# Fitting an antibody to a plasmid maintenance antidote protein

An arginine projects from a helix of the target, a plasmid maintenance system antidote protein from Gammaproteobacteria, and meets both chains of an antibody Fv: a heavy-chain tryptophan rests against it while a light-chain aspartate pairs with its charge. All structures and outcomes described here are computed predictions, untested by experiment.

Target sequence: MTYQQHQPPHVGALIYRTYIEPFEHVSANKIASALGVAPSTFNRLLNGKSDLSPEMAVKLSAVLGGSAESWLRLQESYDLWQARQQVNTQSLRRMKFDEPSMSQAATA

Starting antibody: VH: EVQLVESGGGLVQPGGSLRLSCAASGYISDFSVIHWVRQAPGKGLEWIGGIIIFLERPIFSPKFKGRFTISADTSKNTAYLQMNSLRAEDTAVYYCARFEWNLEGAYWGQGTLVTVSS VL: DIQMTQSPSSLSASVGDRVTITCRASSSVSKNYLHWYQQKPGKAPKLLIYSASKNQSGVPSRFSGSRSGTDFTLTISSLQPEDFATYYCQQDRALITFGQGTKVEIK

This is the structural model for those sequences.
Amino acid sequence: MTYQQHQPPHVGALIYRTYIEPFEHVSANKIASALGVAPSTFNRLLNGKSDLSPEMAVKLSAVLGGSAESWLRLQESYDLWQARQQVNTQSLRRMKFDEPSMSQAATA
Amino acid sequence: EVQLVESGGGLVQPGGSLRLSCAASGYISDFSVIHWVRQAPGKGLEWIGGIIIFLERPIFSPKFKGRFTISADTSKNTAYLQMNSLRAEDTAVYYCARFEWNLEGAYWGQGTLVTVSS
Amino acid sequence: DIQMTQSPSSLSASVGDRVTITCRASSSVSKNYLHWYQQKPGKAPKLLIYSASKNQSGVPSRFSGSRSGTDFTLTISSLQPEDFATYYCQQDRALITFGQGTKVEIK
Repeated sequence: MTYQQHQPPHVGALIYRTYIEPFEHVSANKIASALGVAPSTFNRLLNGKSDLSPEMAVKLSAVLGGSAESWLRLQESYDLWQARQQVNTQSLRRMKFDEPSMSQAATA
Repeated sequence: EVQLVESGGGLVQPGGSLRLSCAASGYISDFSVIHWVRQAPGKGLEWIGGIIIFLERPIFSPKFKGRFTISADTSKNTAYLQMNSLRAEDTAVYYCARFEWNLEGAYWGQGTLVTVSS
Repeated sequence: DIQMTQSPSSLSASVGDRVTITCRASSSVSKNYLHWYQQKPGKAPKLLIYSASKNQSGVPSRFSGSRSGTDFTLTISSLQPEDFATYYCQQDRALITFGQGTKVEIK
């Protein structure tokens, strides 16, 4: 059984389940304040209504930990899964490219 | 398929330290959470904590905070359990497990035995 | 944190018997984040039921799970020889708790 049978969660769902839901004294508003963003901006991310931007990834790294690169890769995984559900590649064919042209060596 | 292999168990004296490894083979998703669960002889299952490997973000049961630490090496798809100040009651089989984020499955290793005895 | 109280702690039963095991959560579980595991001696636990009532792939239909409020039930409708094992419930959010276990023994 492959992991490809499981829809990856949006980054917002991971943030909620990992950093908010387990703790009585952590709220979305407290995290938004720590990130320096409007609560509405952060809530859209948590609810899957906006994607993770590189700017937000840097902020998440500083406030919640992990690298910004890791945060962006999580968003990428979600985006690719969605794209694979919507894009039919069966009619697409690999393009072939000839070798680049080279000047022929002069023969004496 | 995903397989989990624990290693690093053995005999250790009270007060000692031990580091357990949980190596994941097969593809591990970016949201993989690796958990540590132990089971003392004849006893039930006890959750210790877990970690999201790519974020290196550990979460602990309050019982184990302080003596045990959880870490990960993302390049090796491996999670670690560092156990310090070990006591006789820490004698158990230690499992690592992956619980699917969407609640559709769980994968367990075979466990590694830790014996704390003088 | 949510405590799971599992009952009975053990039971003796014969092949063909209907067996019922209950877990009670100490507070409301807002979603069906409860799972049931079977464990045989010397083996890792095996997932049977996830999300309170859904059978994991390959799990026989004689196993079923249900929920009523904070009470979760695992039922084995007709016990088979391979079902003698210990059963655990597990609450699964970011903080995880297991029930104490129920040992099902041959009579």

Numbering is sequential along each chain. Antibody residues are labelled heavy or light; unlabelled residues, such as that arginine, Arg17, belong to the target. Each step makes one or two swaps in the baseline, the best design so far.

## CDR-H1 and the surrounding loops

Step 1 swaps heavy Ser29 to Gly, removing a side chain with no stable target contact. Next to the baseline, the variant is predicted to bind about equally well, and it is not kept. The antibody shifts, the glycine grazes Arg73, and heavy Glu104 loses its hydrogen bond to His6.

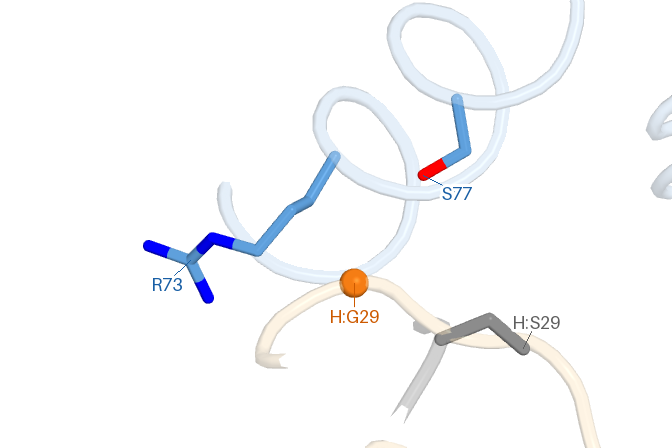
Heavy Ser29 to Gly near Arg73 and Ser77, with the old binder laid onto the new pose, the old side chain gray, the new residue orange and target residues blue. Only one of the repeated predictions is pictured each time, with dashes for its possible hydrogen bonds; the text counts only contacts that most of the models share.

Step 2 swaps heavy Val33 to Ser, at another position without a lasting contact. Incorporating serine is expected to boost affinity, and this becomes the baseline. The serine also stays clear of the target, but light Tyr33 now rests on Arg17, while heavy Glu100 leaves His6. The benefit is probably indirect, perhaps through how the loops settle.

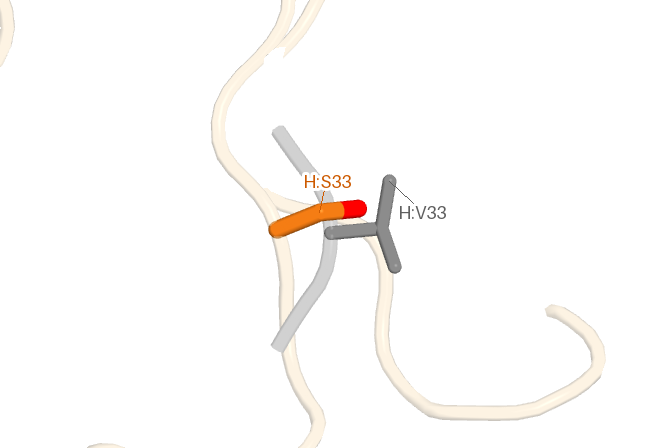
Heavy Val33 to Ser, with no target residue close enough to draw.

Step 3 combines heavy Arg57 to Asp with light Arg93 to Tyr. The heavy arginine hydrogen-bonds to the Leu64 backbone, and the light one forms a salt bridge with Glu21. The predicted binding verdict is steady, so the baseline stands. The aspartate only brushes Tyr19, Leu64 and Gly65, the tyrosine lies against Glu21, and heavy Asp30 loses its packing with Arg73. Light Lys31 takes up a salt bridge to Glu21, which may offset the one removed.

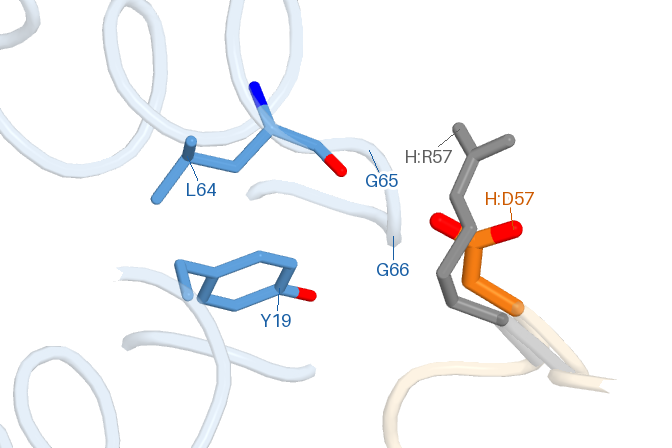
Heavy Arg57 to Asp beside Tyr19, Leu64, Gly65 and Gly66.

Step 4 swaps heavy Phe31 to Tyr and heavy Trp101 to Glu. The phenylalanine sits against Pro8, Pro9, Leu14 and Leu74, and the tryptophan against Pro9, Ala13, Leu14 and Arg17. Taken together, the swaps appear to disfavor modelled binding and are dropped. The antibody cannot be placed reliably, so its new contacts are unknown. Replacing a large ring with a charge on this mostly nonpolar surface is plausibly costly, but this step cannot separate the swaps.

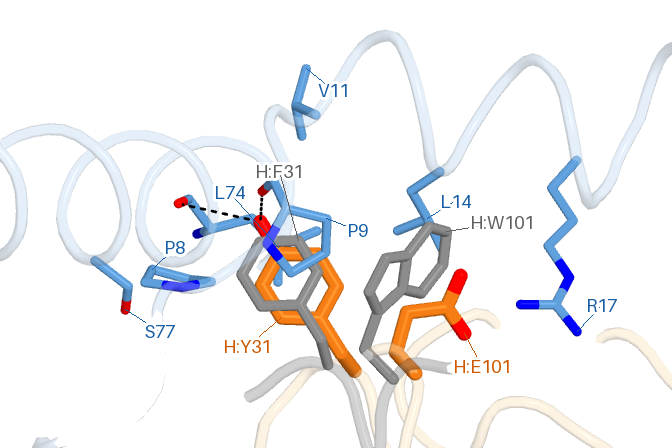
Heavy Phe31 to Tyr and heavy Trp101 to Glu, with Pro8, Pro9, Leu14, Arg17 and Leu74.

Step 5 pairs heavy Asp30 to Lys with light Ala94 to Ile. The aspartate forms a salt bridge with Arg73 and a hydrogen bond to Ser77, while the alanine just reaches Pro22. The antibody carrying both underperforms the baseline in predicted binding and is set aside. Again no dependable pose emerges. Lysine may repel Arg73, or the bulkier isoleucine may crowd Pro22.

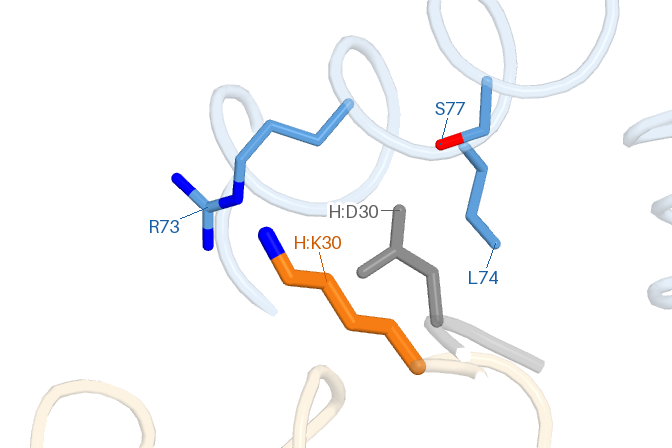
Heavy Asp30 to Lys near Arg73, Leu74 and Ser77.

## CDR-H2 against the helices

Step 6 swaps heavy Phe54 to Ile, replacing a ring that only skims Ser70 and Arg73. Next to the baseline, this variant is predicted to bind better, and it is carried forward. Isoleucine nestles against Ser70, Arg73 and Leu74, and a backbone hydrogen bond forms with Ser70. The smaller side chain probably lets the loop approach the helix more closely.

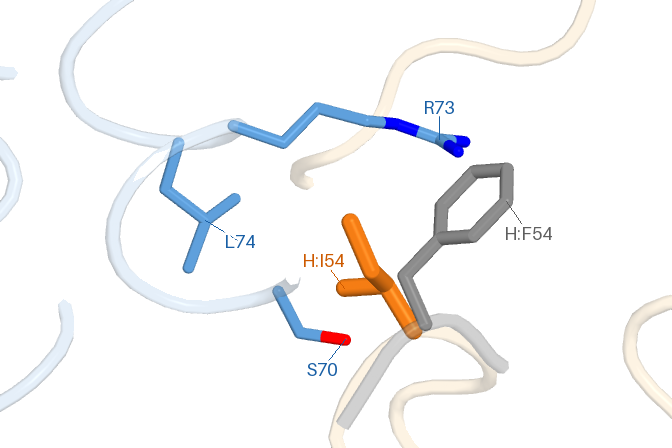
Heavy Phe54 to Ile with Ser70, Arg73 and Leu74.

Step 7 swaps heavy Ile52 to Arg, where the isoleucine leans on Thr18. Incorporating arginine is expected to leave affinity much the same, and the baseline keeps isoleucine. The arginine lies against Leu14 instead, and heavy Leu55 loses touch with Leu74. Its long hydrocarbon stem may stand in for the nonpolar side chain.

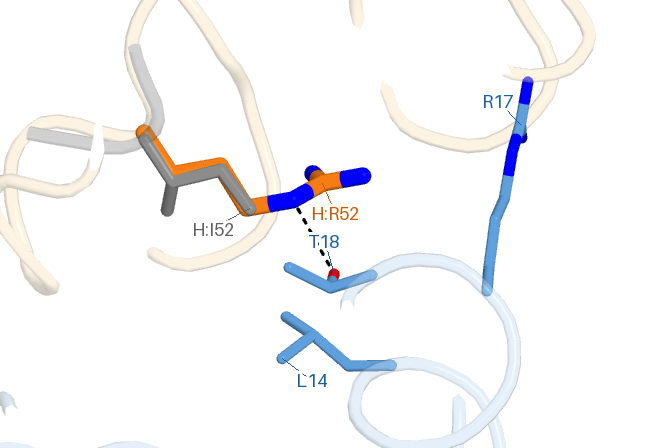
Heavy Ile52 to Arg near Leu14, Arg17 and Thr18.

## Around the helix bearing Leu14 and Arg17

Step 8 swaps light Tyr33 to Lys, removing a ring that lies across Arg17 and Glu21. The computed binding verdict is steady, and the swap is not adopted. Lysine puts a positive charge near Arg17, and light Asp92 loses a backbone hydrogen bond with that residue. Both changes look unfavorable, so the contacts do not explain the tie.

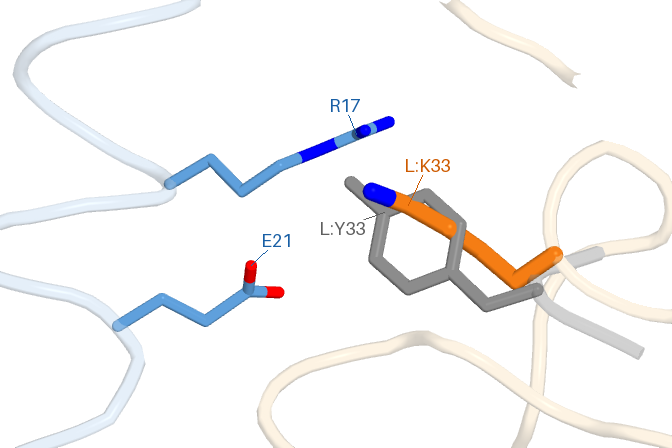
Light Tyr33 to Lys beside Arg17 and Glu21.

Step 9 swaps heavy Phe31 to Leu, at the ring lodged among Pro8, Pro9, Leu14 and Leu74. Taken on its own, leucine appears to disfavor predicted binding strongly, and phenylalanine stays. Leucine keeps Pro9 and Leu74 but gives up Pro8 and Leu14. Elsewhere, Arg17 loses both its hydrogen bond with heavy Asn102 and its contact with light Tyr33. Hydrophobicity alone seems insufficient: this pocket probably needs the breadth of a ring.

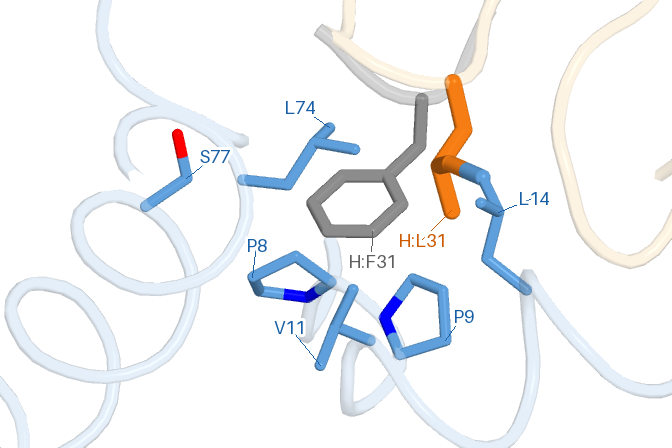
Heavy Phe31 to Leu among Pro8, Pro9, Val11, Leu14 and Leu74.

## The flank and tip of CDR-H2

Step 10 swaps heavy Ile59 to His, where the isoleucine has no persistent partner. The antibody carrying histidine roughly matches the baseline in modelled binding and is not retained. The new ring only grazes Thr18, probably too lightly to matter.

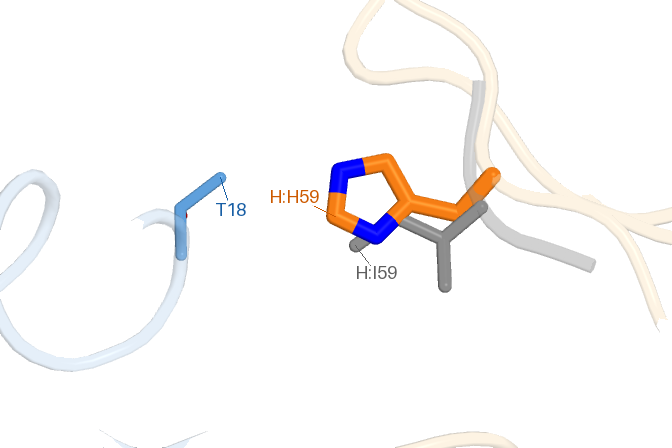
Heavy Ile59 to His near Thr18.

Step 11 swaps heavy Ile54 to Leu. The isoleucine touches Ser70, Arg73 and Leu74 and has a backbone hydrogen bond with Ser70. Next to the baseline, the variant is predicted to bind about equally well, so isoleucine remains. Leucine reproduces these contacts, suggesting that the position of the branch matters little.

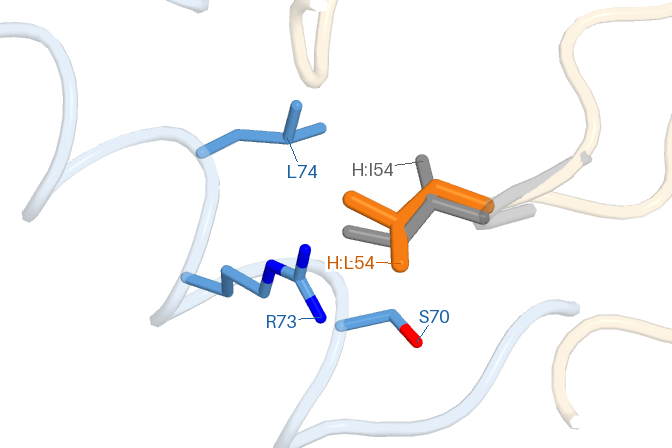
Heavy Ile54 to Leu with Ser70, Arg73 and Leu74.

Step 12 swaps heavy Ile54 to Thr, starting from those same contacts. Incorporating threonine is not expected to alter affinity appreciably, and the baseline holds. Threonine releases Arg73 but preserves the packing with Ser70 and Leu74 and the backbone hydrogen bond. Isoleucine, leucine and threonine all share this close approach, which phenylalanine lacks, so size seems more important here than polarity.

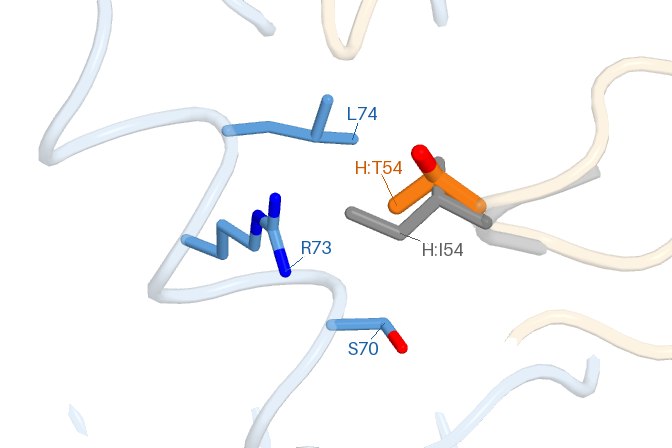
Heavy Ile54 to Thr with Ser70, Arg73 and Leu74.

## The charged patch and the neighboring pocket

Step 13 combines light Asn32 to Ser with light Tyr33 to Arg. The asparagine has no regular contact, while the tyrosine covers Arg17 and Glu21. The predicted binding verdict is improved, and both swaps enter the baseline.

The serine stays off the target. The arginine forms a salt bridge with Glu21 and lies against Arg17 despite their like charges. Light Ala94 gains packing and a backbone hydrogen bond with Glu21, and heavy Glu104 gains a backbone hydrogen bond with His6, while light Asp92 loses its salt bridge and backbone hydrogen bond with Arg17. Flat guanidinium groups can stack, which may let arginine settle where lysine brings no gain, though neither swap can be credited alone.

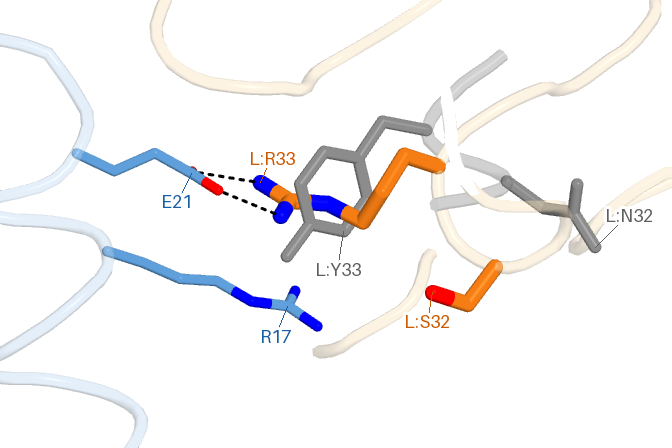
Light Asn32 to Ser and light Tyr33 to Arg beside Arg17 and Glu21.

Step 14 swaps heavy Phe31 to Tyr, where the ring still contacts Pro8, Pro9, Leu14 and Leu74. Taken on its own, tyrosine appears neutral for computed binding and is not carried forward. It keeps those contacts, reaches Val11, and hydrogen-bonds to the backbones of Pro9, Val11 and Leu74. These bonds may merely repay the cost of stripping water from the hydroxyl. The tie also points to heavy Trp101 to Glu as the likelier problem in step 4, although the baseline has since changed.

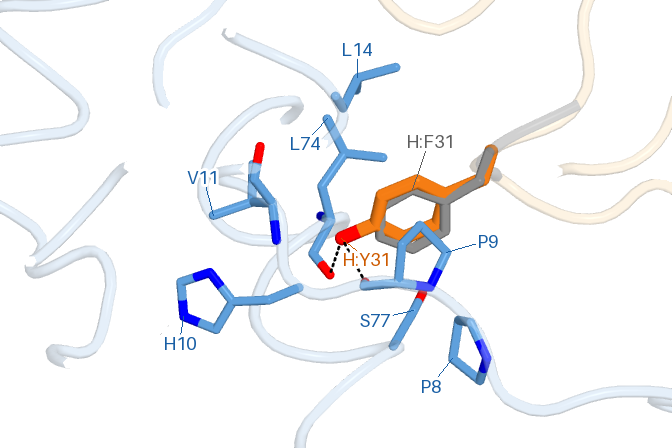
Heavy Phe31 to Tyr among Pro8, Pro9, Val11, Leu14 and Leu74.

Step 15 swaps heavy Asn102 to Asp, replacing an amide that hydrogen-bonds to Arg17. The antibody carrying aspartate falls far below the baseline in predicted binding, and asparagine stays. Despite its opposite charge, aspartate scarcely reaches Arg17. Heavy Ile59 loses a contact it now has with Pro22, and the backbone hydrogen bonds of heavy Glu104 with His6 and light Ala94 with Glu21 disappear. Another acid between heavy Glu100 and heavy Glu104 may distort CDR-H3.

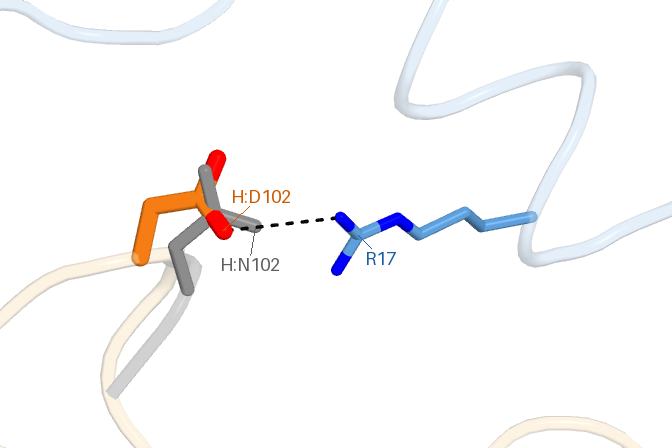
Heavy Asn102 to Asp near Arg17.

## The whole interface

The best design carries heavy Val33 to Ser, heavy Phe54 to Ile, light Asn32 to Ser and light Tyr33 to Arg. It is predicted to bind far better than the starting antibody, with moderate confidence in the modelled interface.

Final antibody: VH: EVQLVESGGGLVQPGGSLRLSCAASGYISDFSSIHWVRQAPGKGLEWIGGIIIILERPIFSPKFKGRFTISADTSKNTAYLQMNSLRAEDTAVYYCARFEWNLEGAYWGQGTLVTVSS VL: DIQMTQSPSSLSASVGDRVTITCRASSSVSKSRLHWYQQKPGKAPKLLIYSASKNQSGVPSRFSGSRSGTDFTLTISSLQPEDFATYYCQQDRALITFGQGTKVEIK

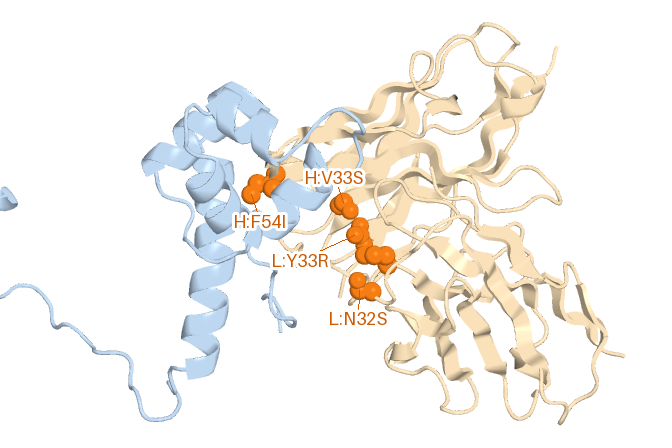
The final complex, with the target pale blue, the antibody pale orange and side chains that differ from the start as orange spheres.

The predictions favor aromatic rings on the nonpolar surface around Pro9 and Leu14: phenylalanine or tyrosine at heavy position 31 and, less certainly, tryptophan at heavy 101. At heavy 54 they favor a compact residue such as isoleucine, leucine or threonine beside Ser70, and just off the interface they prefer serine to valine at heavy 33.

Around this core, they favor a neutral amide at heavy 102 facing Arg17. Evidence from paired swaps also supports aspartate at heavy 30 facing Arg73, and arginine at light 33, alongside serine at light 32, reaching Glu21. They argue against a bulky ring at heavy 54 and, most strongly, against shrinking heavy Phe31 to leucine or turning heavy Asn102 into an acid, however inviting the nearby arginine looks.